A surface built largely from glycine- and proline-rich loops gives a binder few side chains to grip. This site on a DUF5666 domain-containing protein from Planctomycetota posed that problem to a nanobody, mixing exposed backbone with nonpolar patches and scattered charges.

Target sequence: MSDAPIITGPKSVGVLNKEDDGMVTLKVPGTDYQFKLVPKGETTSSNGEMISGIISAQAERVDVITAGGKFVEPVYGRPRRVQGMITGGDVAANVIIVNAGGAVVHAKLMDLQKAGDFMIGQNVSFDVKPGSTFELSK

Starting nanobody: QVQLQESGGGLVQPGGSLRLSCIASGRGLIVRFMGWFRQVPGKERTFVSGIDWKDDKTYYVNSVKGRFTISRDRAKNTVYLQMNSLKPEDTAVYYCAALVGEGGFWYWGQGTQVTVSS

Structure prediction before any mutation:
Amino acid sequence: MSDAPIITGPKSVGVLNKEDDGMVTLKVPGTDYQFKLVPKGETTSSNGEMISGIISAQAERVDVITAGGKFVEPVYGRPRRVQGMITGGDVAANVIIVNAGGAVVHAKLMDLQKAGDFMIGQNVSFDVKPGSTFELSK
Amino acid sequence: QVQLQESGGGLVQPGGSLRLSCIASGRGLIVRFMGWFRQVPGKERTFVSGIDWKDDKTYYVNSVKGRFTISRDRAKNTVYLQMNSLKPEDTAVYYCAALVGEGGFWYWGQGTQVTVSS
């Protein structure tokens, strides 16, 4: 197994549509998710297409939980709450990567929390601030 | 856990056809989406085609529409990619990918080489 574990992939896959207000909607197949996100970088050529990319969010306090489902709330609209399993992170950027039931969220922690204090496999729950973004992978 | 096994790759001339297969196996297996990505050396994996297990909706990247057809056998948790009118640009390692289970995790196969060369 020379590749990253298949359960820890850092990207979300979905159908991207541009909205009139400058936002994008990402529909994640195999789920009910239809997220409204702020586009980051070039997204115009991918309208209506199945693509992969990175969902990024600014997390409020992240709590470690012992059990629970994996989800983003609401399933339609901007993400407001994320619950799921930590599958990766970037200590230098203070980011944890969370699998939330088919959607993978890169959550930037508040300065009072450090990504290095979390472990892969932990379940976490947190609210997110407005302005979660989506960036196409190159 | 979940394992994905690809097969059907090989060497073919331009204009030729290949059929890829991928079977998913594992305890308590509930497939939600299966499909294919491909990777050319030195580049990132990119989406090719996939199928939603619930409603059978199919997805294709623009460059393969009309040439590739995805299908599945629900009973065998198997996805197929019929690749027709192959072009040298389709040369890549093709990876099966699946979104599986209540955990909603993406799994990848080990890859199968497709080479389109005259």

All structures and binding changes described here were computed by a model, and none was measured. Residues are numbered sequentially along each chain, not by an antibody scheme. Each mutant was compared with the parent sequence, the best design up to that point.

## Mutant 1: D52E

Modeling suggested that, upon D52E, the binder gained a great deal of affinity. In CDR2, aspartate had hydrogen-bonded to the backbone of target G30. Glutamate, one methylene longer, instead rested against target P29 and G30, so its reach may have suited this loop better. The binder shifted, and its N62 lost a hydrogen bond to target E49. D52E was carried forward.

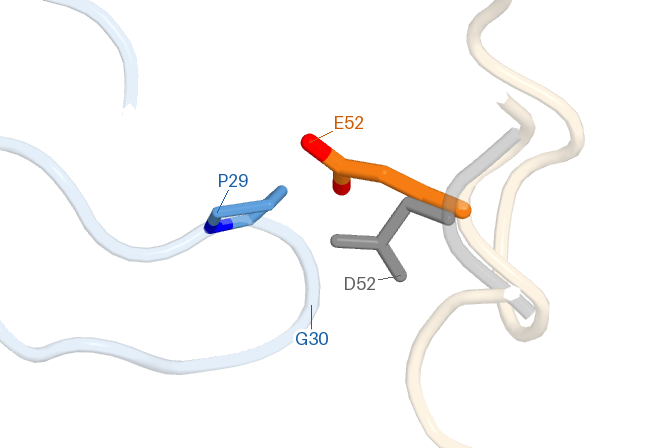
D52E beside target P29 and G30, with the old side chain gray, the new one orange and target residues blue. In every panel, a dashed line is a polar contact in that particular model; the text goes by what most predictions agree on, which may be fewer bonds.

## Mutant 2: F33G

For predicted binding, F33G was highly detrimental. The CDR1 phenylalanine had lain against target P29 and M50, and with glycine no reliable complex emerged. Removing the ring probably left that nonpolar patch uncovered. F33 stayed.

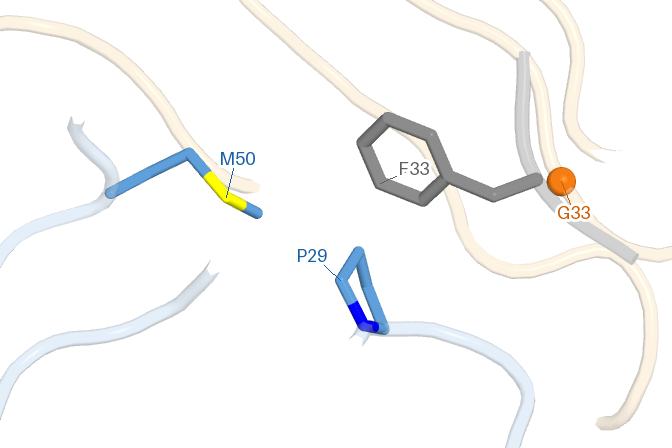
F33G, laid onto the parent's pose, near target P29 and M50.

## Mutant 3: G104S+F105E

My read on the prediction for G104S+F105E: probably a loss in affinity. In CDR3, serine preserved the backbone hydrogen bond to target G102. Glutamate formed a salt bridge with target K70 but gave up phenylalanine's contacts with target M85, T87 and N99. The binder moved, and its G103 and W106 lost hydrogen bonds to the target backbone. Neither replacement could be blamed alone, and the pair was dropped.

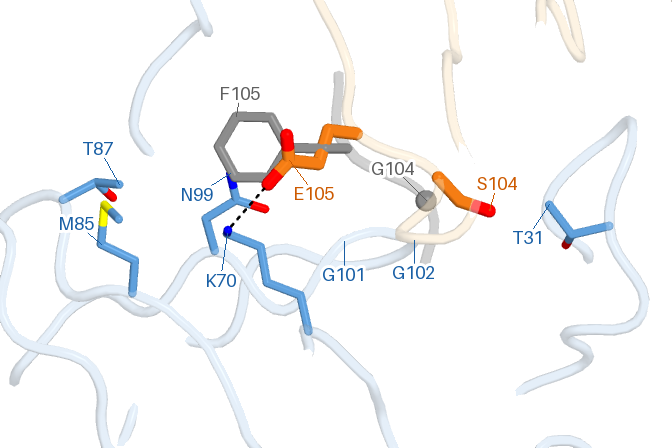
G104S+F105E with target K70, M85, T87, N99 and G102.

## Mutant 4: G103L

Upon G103L, the modeled binder lost much of its affinity. This CDR3 glycine had made a backbone hydrogen bond to target G101. Leucine leaned on target K70 instead, in a shifted pose that separated binder E52 from target G30. Glycine may have allowed a loop shape that leucine could not easily adopt, and it was retained.

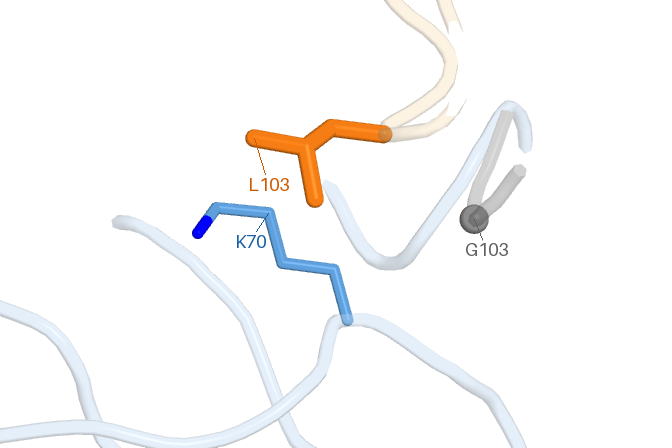
G103L beside target K70.

## Mutant 5: R32S+F33I

As far as computed binding went, R32S+F33I was very damaging. Binder R32 had hydrogen-bonded to the backbone of target G30 while F33 covered target P29 and M50. The mutant could not be placed with confidence. Serine's short reach, isoleucine's branched shape or both may have been responsible, and neither was kept.

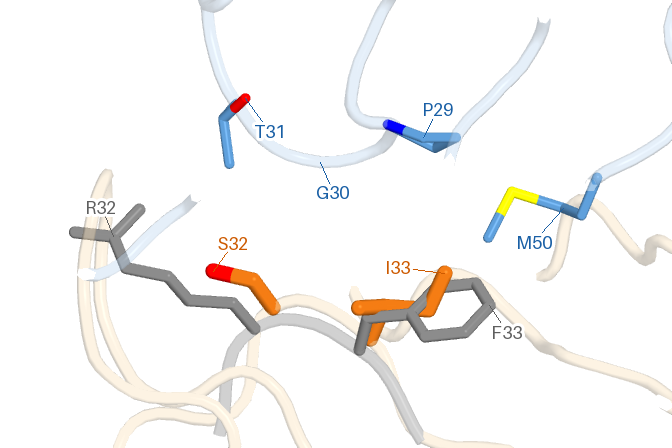
R32S+F33I near target P29, G30, T31 and M50.

## Mutant 6: Y59R+G104R

I read the prediction for Y59R+G104R as a probable large loss in affinity. In the parent sequence, Y59 of CDR2 touched target V15 and M50, and G104 hydrogen-bonded to target G102. No convincing pose remained. Long, charged arginines plausibly suited neither a nonpolar patch nor a close backbone approach, though their effects were not separated. Both were discarded.

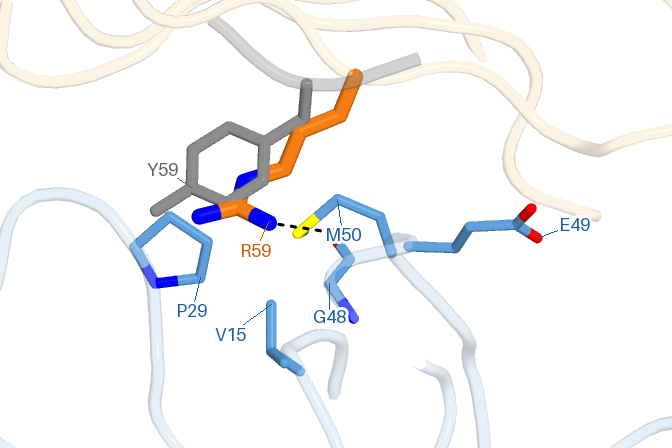
Y59R with target V15, P29, E49 and M50.

## Mutant 7: G104S

Modeling indicated that, upon G104S, the binder roughly retained its affinity. Serine kept the backbone bond to target G102 and added contact with target G101, while binder R32 lost its hydrogen bond to target G30. A small side chain thus seemed tolerable, pointing to F105E or the pairing as the trouble in mutant 3. The parent sequence kept glycine.

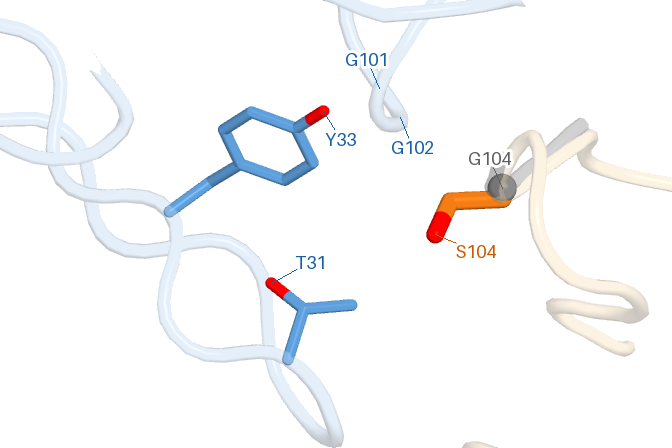
G104S among target T31, Y33, G101 and G102.

## Mutant 8: R32K+L99R

For predicted binding, R32K+L99R was beneficial. In CDR3, L99 had only grazed the target, whereas arginine lay along target G30 and T31 and hydrogen-bonded to the backbone of P29. Lysine at binder position 32 still touched target G30 but lacked the old hydrogen bond. The pose shifted, costing binder G103 its backbone bond and giving framework K65 a salt bridge with target E49.

Arginine's ability to donate hydrogen bonds to exposed carbonyls offered a plausible explanation, but the credit belonged to the pair. Both entered the parent sequence.

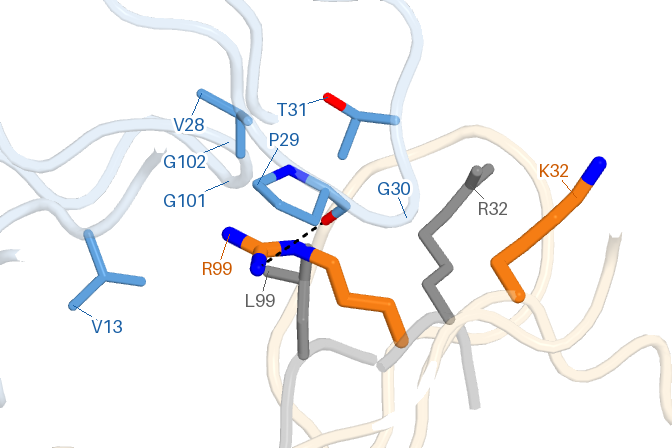
R32K+L99R with target V28, P29, G30 and T31.

## Mutant 9: R99N+G104D

My read on the modeling of R99N+G104D: probably a steep fall in affinity. No dependable complex was found. Asparagine was likely too short to reproduce arginine's bond to target P29, and aspartate put a charge where glycine had just brushed target T31, G101 and G102. Either could have mattered, and the parent sequence stood.

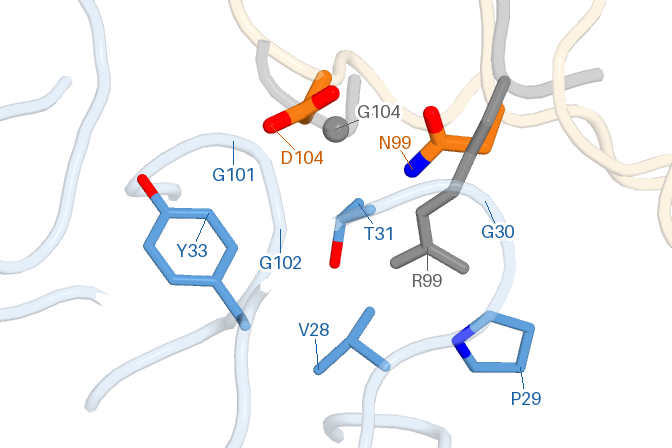
R99N+G104D near target P29, G30, T31, G101 and G102.

## Mutant 10: F105E

Upon F105E, the binder was predicted to gain affinity. Phenylalanine had contacted target K70 and G101; glutamate stayed against K70 and added a salt bridge to it. Unlike in mutant 3, the parent's ring no longer lay on target M85, T87 or N99, so there was perhaps less to lose, although G104S was also absent this time. F105E was carried forward.

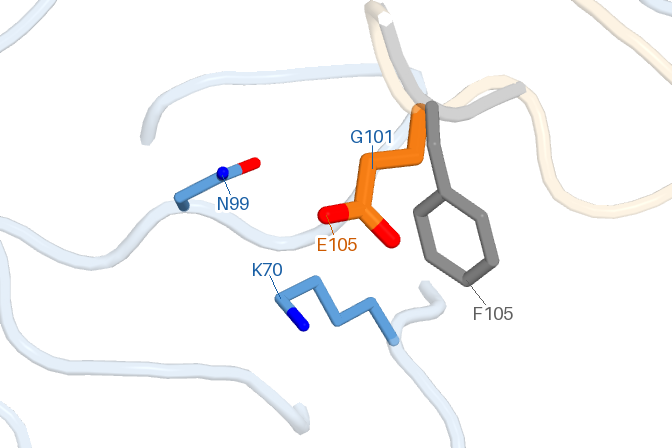
F105E beside target K70, N99 and G101.

## Mutant 11: Y59S

As far as modeled binding went, Y59S was strongly detrimental. Tyrosine had spanned target V15, P29 and M50, but serine reached only M50. The binder shifted, and framework F37 came away from target P10. The patch apparently needed a broad side chain, so Y59 stayed.

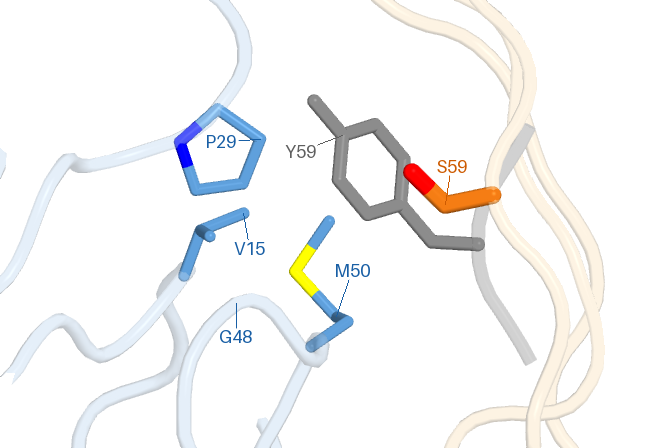
Y59S with target V15, P29, G48 and M50.

## Mutant 12: Y59F

The prediction for Y59F read as probably no real difference. Phenylalanine covered the same target residues, V15, P29 and M50. Taken with the serine result, this implied that the ring did the work and the hydroxyl was dispensable. The parent sequence kept tyrosine.

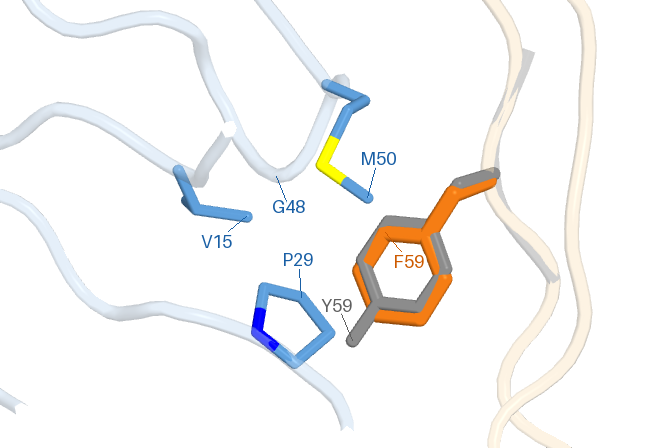
Y59F with target V15, P29, G48 and M50.

## Mutant 13: R99F

Modeling suggested that R99F cost the binder a great deal of affinity. Arginine had bonded to the backbone of target P29 and lain along G30 and T31; phenylalanine yielded no trustworthy pose. Bulk seemed a poor substitute for a long, flexible hydrogen-bond donor, and R99 remained.

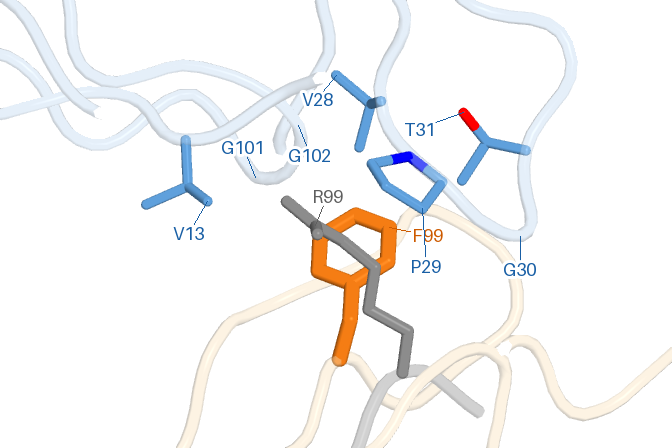
R99F near target V28, P29, G30 and T31.

## Mutant 14: F33Y

For computed binding, F33Y was detrimental. The ring still met target P29, G30 and M50, but binder E52 and R99 both lost their hydrogen bonds to that loop's backbone. The added hydroxyl may have disturbed these neighbors. Phenylalanine was kept.

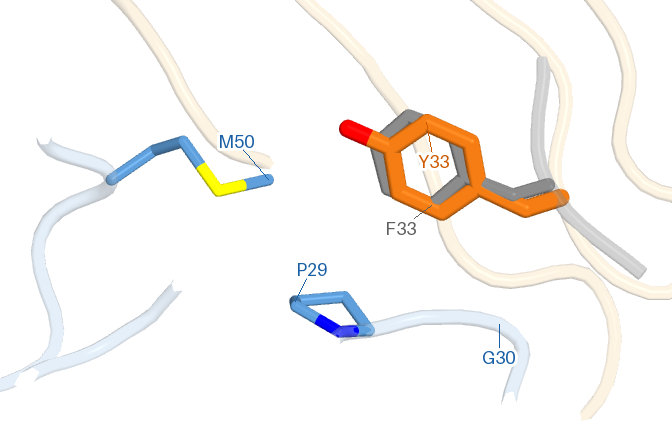
F33Y against target P29, G30 and M50.

## Mutant 15: G104L

My read on the prediction for G104L: probably a large loss in affinity. Where glycine had made only glancing contact, leucine pressed on target T31, Y33, F71, G101 and G102. However, the binder moved, parting its Y59 from target P29 and loosening K65 from target E49. New local packing apparently came at the expense of the wider fit, and the replacement was dropped.

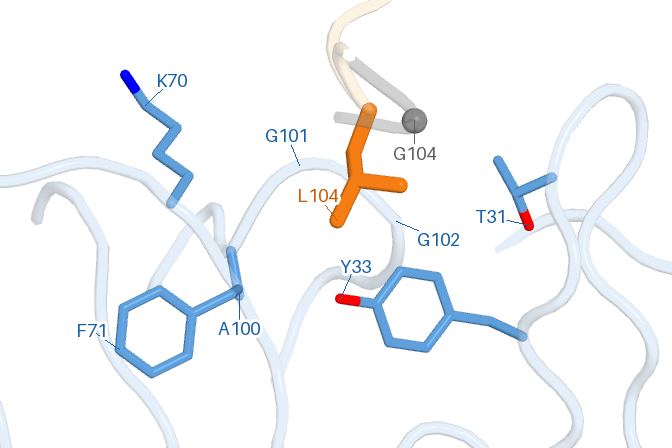
G104L among target T31, Y33, F71, G101 and G102.

## What the predictions favored

The best design was mutant 10, which carried R32K+D52E+L99R+F105E. Its interface was confidently modeled, and it was predicted to bind far better than the starting nanobody.

Final sequence: QVQLQESGGGLVQPGGSLRLSCIASGRGLIVKFMGWFRQVPGKERTFVSGIEWKDDKTYYVNSVKGRFTISRDRAKNTVYLQMNSLKPEDTAVYYCAARVGEGGEWYWGQGTQVTVSS

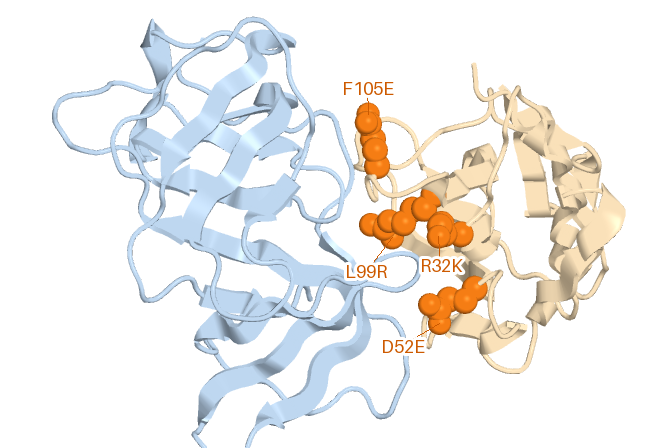
The final complex, with the target pale blue, the binder pale orange and side chains that differ from the start as orange spheres.

The predictions favored aromatic rings over the target's V15, P29 and M50 patch: phenylalanine at binder position 33, and tyrosine or phenylalanine at 59, supported by framework F47. They also favored long polar side chains at 52 and 99, where glutamate and arginine ended up hydrogen-bonded to the backbone of target G30 and P29, respectively. Complementary charges completed the interface, pairing binder E44, K65 and E105 with target K11, E49 and K70, although the benefit of E105 appeared to depend on its surroundings.

The changes to avoid were removing either ring, adding a hydroxyl at 33, trading R99 for phenylalanine, and putting bulk at 103 or 104. Beside the target's own glycines, the predictions favored keeping the binder small, with glycine at 103 and glycine or serine at 104.